A methionine on one of the target's helices lay in the middle of this site, in contact with an isoleucine and two tryptophans of the starting binder. The target was a putative transcriptional regulator from Chromatiaceae, possibly just one domain of it, and the binder was a helical miniprotein of 77 residues. All structures and binding outcomes here were computed, and none was checked by experiment.

Target sequence: MKPTYRLVRLAEGMGRTGLGRSAFYAAISDGFLPKPVKLGRASAWPEHELDSVVAAMIRGDSPELLRDLVRRLHAERAHCGRDIAMPG

Starting binder: MSSAAEIILRRVLRRLRRLEALVRRRGSMSESERRSMLIWIEWMRERAEEAARRGDTAELRRIMRFVERLLRDFEEQ

Modelled complex:
């Protein structure tokens, strides 16, 4: 069974992170939260990406580790819903 | 720890304590929102203490700006 993906809008994203609007976007700019997916004029965030960041913060991950996580989450978007075979 | 980093750390920690007090007393905040904000506050405290230990005043100032944005957002609600 493939995992189910859910996108959340700004208000839910703010609620999940506890951040107000200004801080939410500042966290994105600082590399601590993933950038939105654009759906026309709308912005949305993959639920699992926001949850991964919160989990990393609960673990006490350093800023560098958190930025690394966000970079990986962005890279994974290109392969969302696809199987990635190892060559060879 | 350098005295510049210590001074900035004290300012950051004072703002975090103020933010935490506001978060714990805001009756209109959902439990989920409160829990998430408290996670951010703890994370920032740890990061500020680590930055101060290595004398990283640039990182401390970045943390300060982020905390000030959180406080401003709370004051606008």
């Amino acid at each position: 069974m493939k995992p189910t993906y859910r996108l959340v809008r700004l208000a839910e994203g703010m609620g999940r992170t506890g951040l107000g609007r200004s801080a939410f976007y500042a966290a994105i700019s600082d590399g601590f939260l993933p950038k939105p997916v654009k759906l026309g004029r709308a912005s949305a965030w993959p639920e699992h990406e926001l949850d991964s960041v919160v989990a990393a913060m609960i673990r006490g991950d350093s800023p560098e580790l958190l930025r690394d996580l966000v970079r990986r989450l962005h890279a994974e978007r290109a392969h969302c819903g696809r199987d990635i075979a190892m060559p060879g | 720890m350098s005295s510049a980093a210590e001074i900035i750390l004290r300012r950051v920690l004072r703002r975090l304590r103020r933010l935490e007090a506001l978060v714990r007393r805001r009756g209109s905040m959902s439990e989920s929102e409160r829990r998430s904000m408290l996670i951010w506050i703890e994370w920032m405290r740890e990061r500020a203490e680590e930055a101060a230990r290595r004398g990283d005043t640039a990182e401390l100032r970045r943390i300060m700006r982020f905390v000030e944005r959180l406080l401003r957002d709370f004051e606008e609600q």

Binder helix 2 laid I39, W40 and W43 against that methionine, target M57, while helix 3 set F66 and L70 against target L19 and A23. Each step mutated the best design so far, called the reference, and was compared with it. All mutations were in the binder.

For binding to the target, F66->L with L70->V was predicted to be detrimental. F66 had covered target L19, A23, A26 and A27, and L70 had shared L19 and A23. The variant could not be placed reliably, perhaps because shrinking both side chains left too little to cover this nonpolar patch.

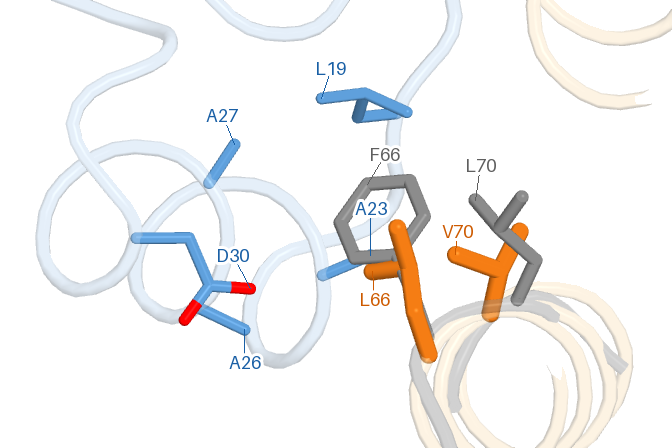
F66->L and L70->V overlaid on the reference pose near target L19, A23 and A27, with old side chains gray, new ones orange and target residues blue. Each close-up shows one of several predicted models, with close polar atoms joined by dashes; the text counts only contacts that most of the models share.

Predicted binding strength for the E46->Q, F66->H and L70->Y variant was lower than for the reference. E46 had only grazed target G60, whereas the other two mutations brought polar groups to the leucine and alanine patch. That mismatch may explain why no dependable pose emerged.

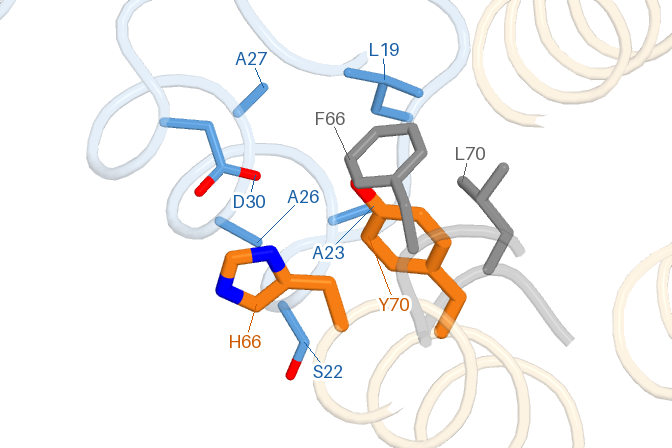
F66->H and L70->Y beside target L19, A23, A26 and A27.

Introducing W40->L, W43->F and D73->N was expected to lower binding. W40 had hydrogen-bonded to the backbone of target T17 and W43 to that of D61, while D73 had bonded to the backbone of S22 and A23. Leucine and phenylalanine lack the indole NH, and asparagine lacks the charge, so any of the three could have left the pose uncertain.

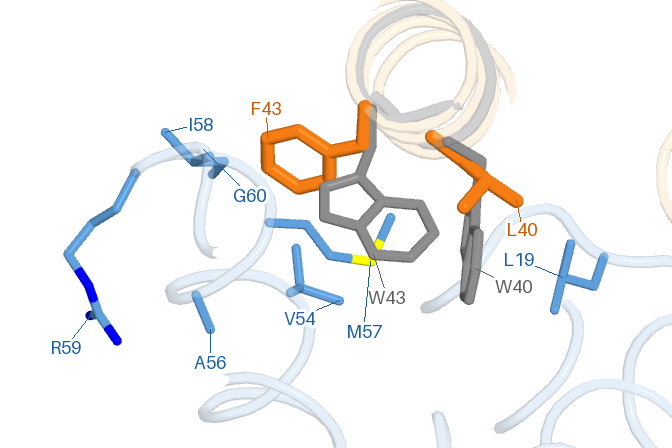
W40->L and W43->F overlaid on the reference pose near target L19, M57 and I58.

The combination of W43->I, R72->T and D73->L was computed to harm binding, and gave no credible complex. R72 had scarcely reached target S22. Isoleucine, however, could hardly span the F32, M57, P63 and L66 surface that W43 had covered, and leucine could not accept the hydrogen bonds of D73.

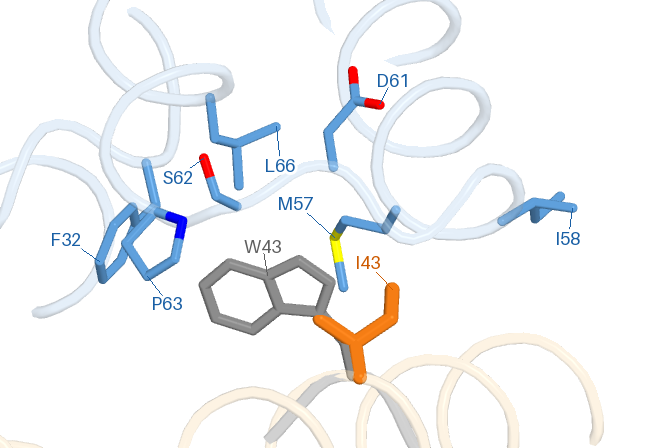
W43->I overlaid on the reference pose near target F32, M57, P63 and L66.

With E33->D, F66->M and D73->L, modelled binding was weaker than for the reference. The mutations shortened a side chain lying on target G15, exchanged a ring for a flexible chain and again removed the aspartate facing S22 and A23. Without a trustworthy pose, their effects could not be separated.

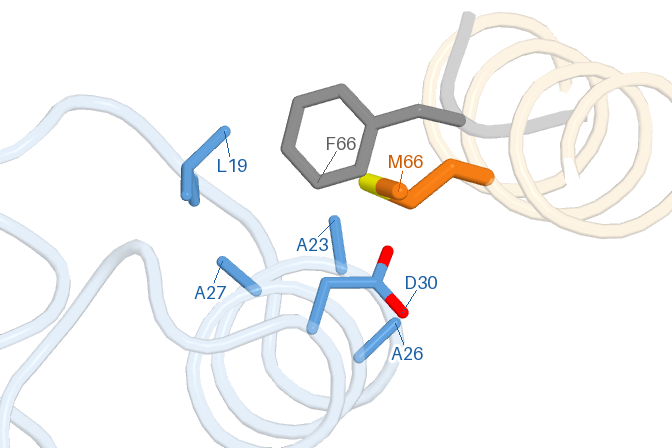
F66->M beside target L19, A23, A26 and A27.

Making S36->M and F66->L was predicted to reduce binding. Methionine gave up the hydroxyl that had bonded to the backbone of target R16, and leucine offered less surface to the alanine patch. No reliable placement was found to show which mattered.

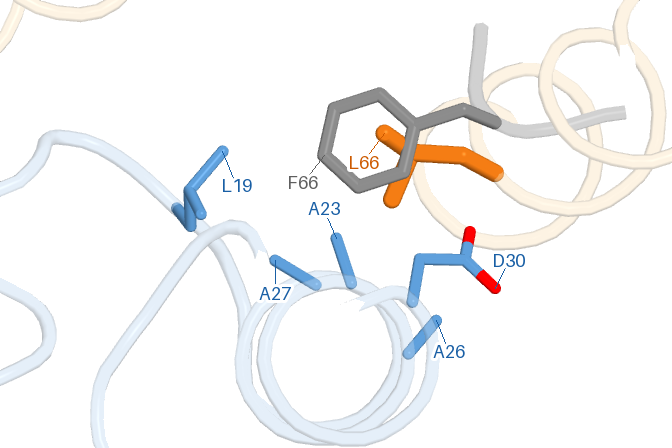
F66->L beside target L19, A23, A26 and A27.

For predicted binding, E46->K with R62->T was beneficial. Binder R62 had sat close to target R67, and threonine removed that pairing of positive charges. Neither new residue made a steady contact, so relief of repulsion was a plausible cause, although the lysine may have contributed. Both mutations entered the reference.

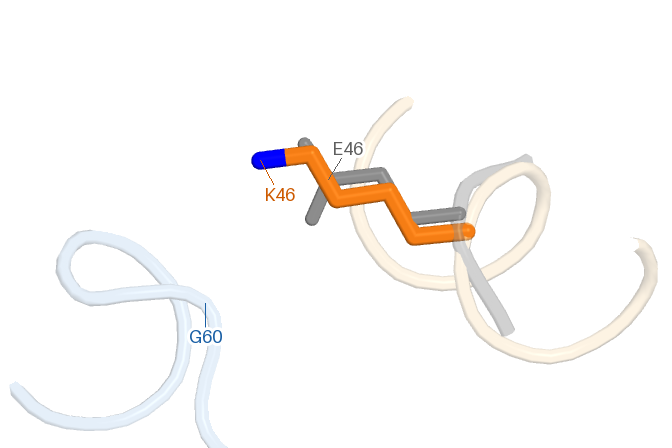
E46->K near target G60.

Binding for the M37->A, R47->H and F66->L variant was modelled as far stronger than for the reference, and all three were carried forward. R47 had touched target F32 and P63 but placed another positive charge near R67. H47 instead hydrogen-bonded to the backbone of G60 and D61 and rested on S62 and P63. A37 still met G18, and binder L66 kept A23 and A27.

Elsewhere, binder E59 gained contact with P63 and a salt bridge to R67, and T62 reached D30. The histidine offered the most direct explanation, though it was not tested alone. Leucine at 66, present in two earlier losing variants, was evidently acceptable in this setting.

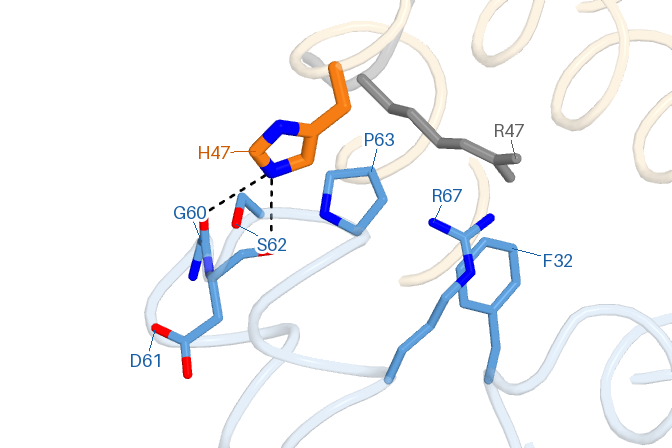
R47->H among target G60, D61, S62, P63 and R67.

Introducing S36->P, L70->I and R72->P was expected to weaken binding. P36 touched target R16 and T17 without the serine's hydrogen bond, I70 kept L19 but lost A23, and position 72 stayed out of contact. Binder E33 and A37 lost target G15 and G18, and L66 lost A23, although D73 gained a bond to the G20 backbone. Prolines in both binding helices may have distorted the fit.

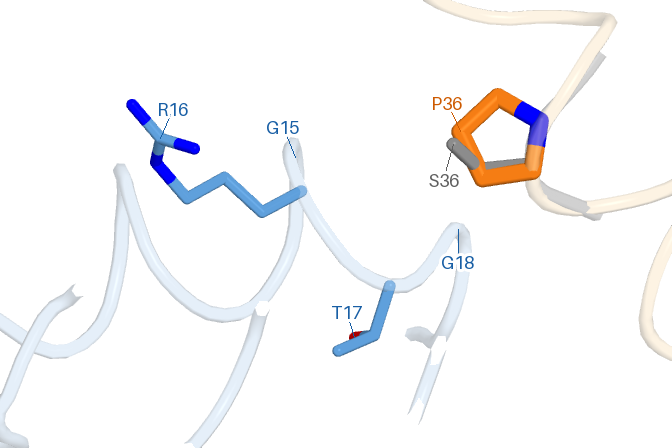
S36->P beside target R16 and T17.

The pair S36->F and E59->M was neutral for predicted binding and was not kept. F36 traded the R16 hydrogen bond for packing against target R16, T17 and V54, while the contacts with G15 and G18 disappeared. M59 stayed on P63, giving up both the R67 salt bridge and an unfavorable approach to E64. Gains and losses may have cancelled.

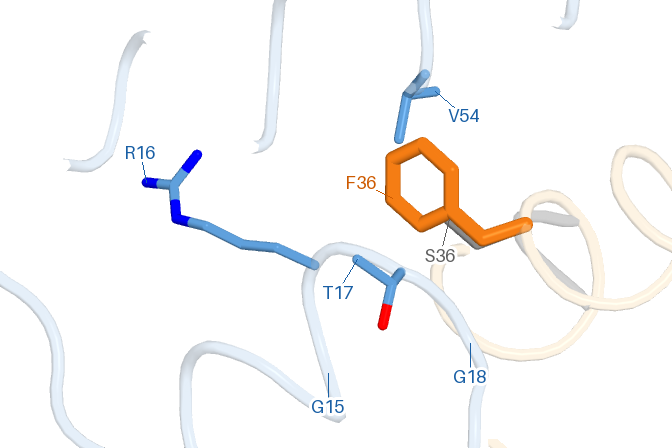
S36->F beside target R16, T17 and V54.

Computed binding strength for E33->K, E59->L and L70->H fell below that of the reference. K33 added target G18 to its G15 contact, L59 kept P63 without the salt bridge, and H70 still touched L19 and A23. The contacts did not clearly explain the decline, since the previous step had tolerated losing that bridge. A polar ring on the nonpolar patch was one possibility.

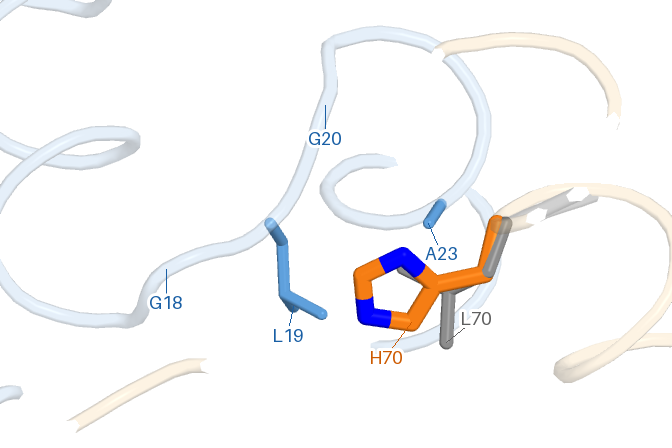
L70->H beside target L19 and A23.

Bringing in E33->D, L66->N and D73->E was predicted to lower binding sharply, and no convincing pose remained. Asparagine put an amide where leucine had met target A23 and A27. Glutamate kept the charge of D73, but its extra length may have misplaced the carboxylate against the S22 and A23 backbone.

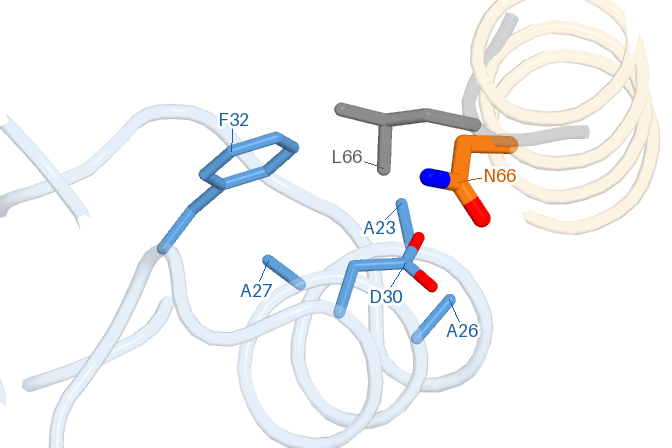
L66->N overlaid on the reference pose near target A23, A27 and F32.

For binding, S36->N, I39->Y and L66->K were together predicted to be highly detrimental. The serine at target R16 was replaced, a bulky tyrosine took over from the isoleucine on M57 and I58, and a charge arrived at the alanine patch. Crowding or a buried charge could each explain the lack of a reliable pose.

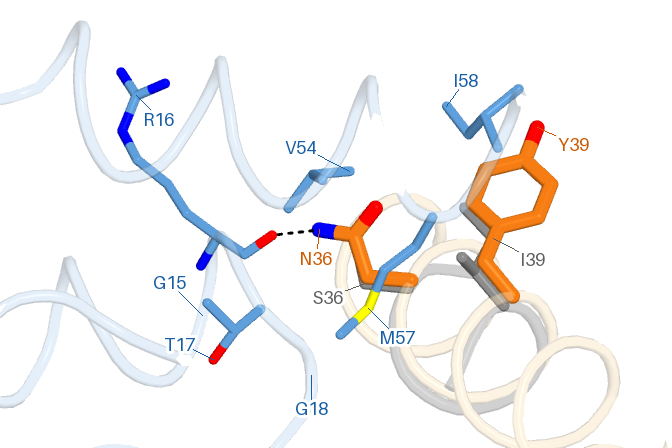
S36->N and I39->Y near target R16, T17, M57 and I58.

The S36->A, M64->D and R69->T variant was modelled to bind more strongly than the reference, and replaced it. A36 kept target T17 without the R16 hydrogen bond, which was therefore dispensable. T69 kept S22 and A23 but left A26, and position 64 had no steady contact before or after. Binder D73 gained a further hydrogen bond to S22. Alanine's preference for helices or a closer fit around D73 might have helped, but no single mutation could be credited.

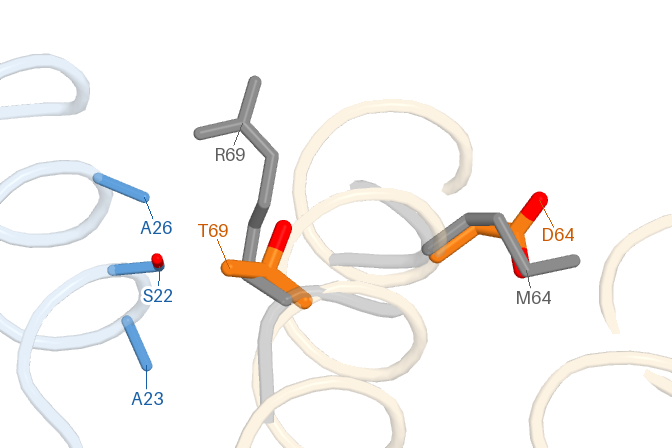
R69->T and M64->D, with target S22, A23 and A26.

Introducing K46->N and H47->Y was expected to reduce binding. N46 lost the contact K46 had by then formed with target G60. Y47 lay along the loop and bonded to the G60 backbone, but no longer to D61. W40 also lost F32 and W43 lost G60, suggesting that the larger ring or the missing lysine had unsettled the tryptophans.

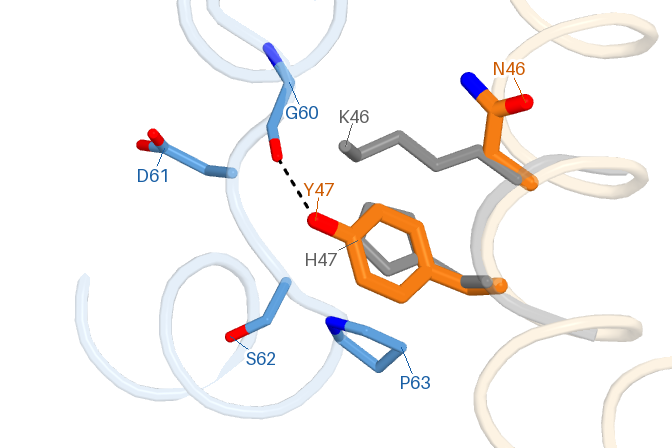
H47->Y and K46->N beside target G60, D61, S62 and P63.

The effect of T57->S with E59->M on binding was computed to be neutral, so the reference stood. Binder position 57 made no steady contact in either form. M59 again held target P63 without the R67 salt bridge, and the W40 contact with F32 and the K46 contact with G60 lapsed. None of these appeared essential.

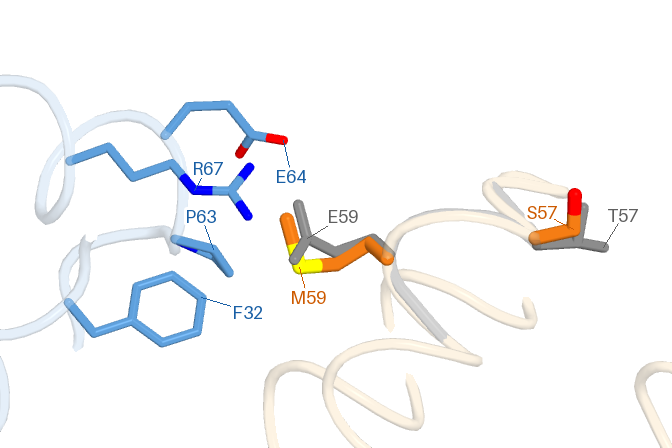
E59->M and T57->S, with target P63, E64 and R67.

Predicted binding strength for E33->A, K46->L and E59->N was level with the reference, which was retained. A33 still met target G15, and L46 only brushed G60. N59 stayed on P63 and replaced the salt bridge with hydrogen bonds to E64 and R67, while binder D56 came near the like-charged E64. These positions seemed to have considerable latitude.

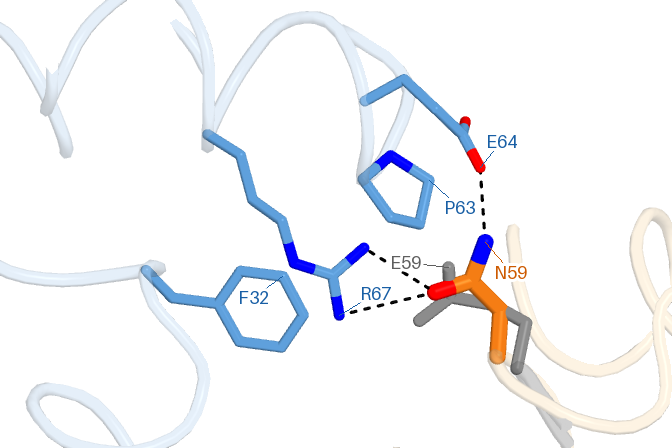
E59->N beside target P63, E64 and R67.

Making W43->L and K46->N was predicted to weaken binding greatly, with no dependable pose. W43 had spread across target F32, M57, G60, P63 and L66 and bonded to the D61 backbone, a role leucine was too small and too nonpolar to fill. Because N46 had earlier been compatible with a defined complex, losing the tryptophan was the likelier cause.

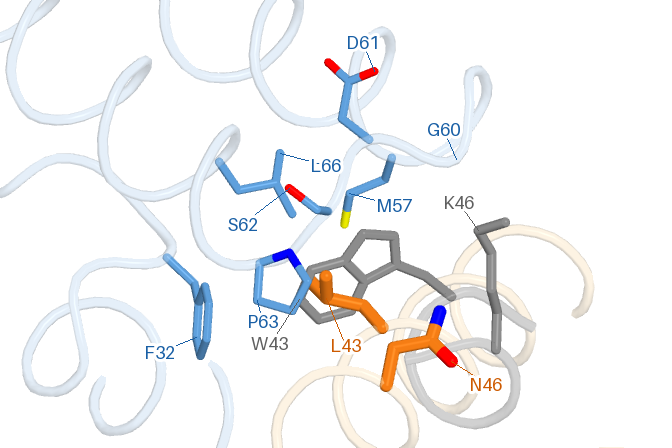
W43->L and K46->N overlaid on the reference pose near target F32, M57, G60 and P63.

For modelled binding, E33->D with L70->M was neutral, and neither was adopted. D33 kept target G15, and M70 kept L19 and A23, as suited a flexible nonpolar side chain. This suggested that the earlier losses involving D33 owed more to the accompanying mutations at 66 and 73.

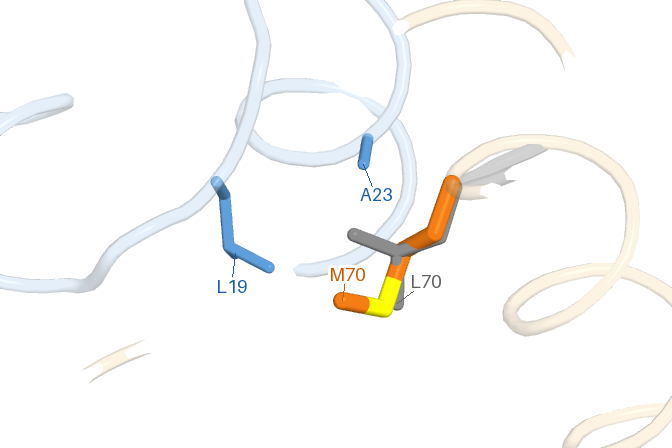
L70->M beside target L19 and A23.

The best design overall carried S36->A, M37->A, E46->K, R47->H, R62->T, M64->D, F66->L and R69->T. Its interface was predicted with confidence, and its computed binding was far better than that of the start.

Final binder: MSSAAEIILRRVLRRLRRLEALVRRRGSMSESERRAALIWIEWMRKHAEEAARRGDTAELRTIDRLVETLLRDFEEQ

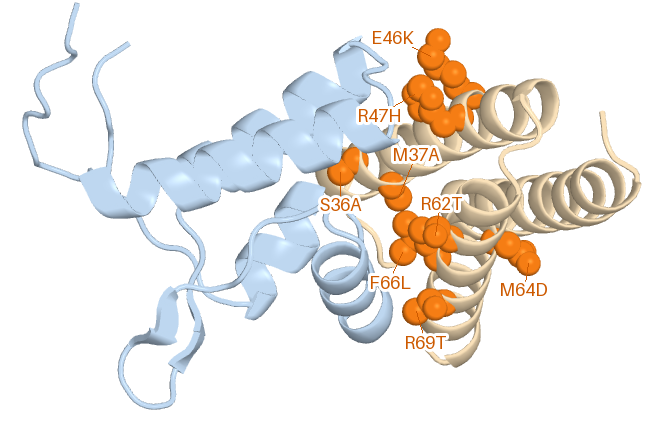
The whole final complex, with the target pale blue, the binder pale orange and the side chains that differ from the start as orange spheres.

The predictions favored a nonpolar core on target M57, F32 and L19, edged by hydrogen bonds to the target's backbone. Binder W43 had the strongest support, since every variant replacing it lost a reliable pose. W40, bonded to T17, and I39, on M57 and I58, also looked worth keeping, though each was replaced only once and alongside other mutations. Histidine at 47 suited the G60 to P63 stretch, and aspartate at 73 suited the backbone of S22 and A23.

On helix 3, the models favored nonpolar side chains, with leucine at 66 and leucine or methionine at 70. Small residues served at 36, 37, 62 and 69, while 33 and 59 accepted varied chemistry and the salt bridge to R67 appeared optional. The features to avoid, inferred from combined mutations, were arginines near target R67, polar or charged groups at 66 and 70, prolines in the binding helices, and replacements for W43 or D73.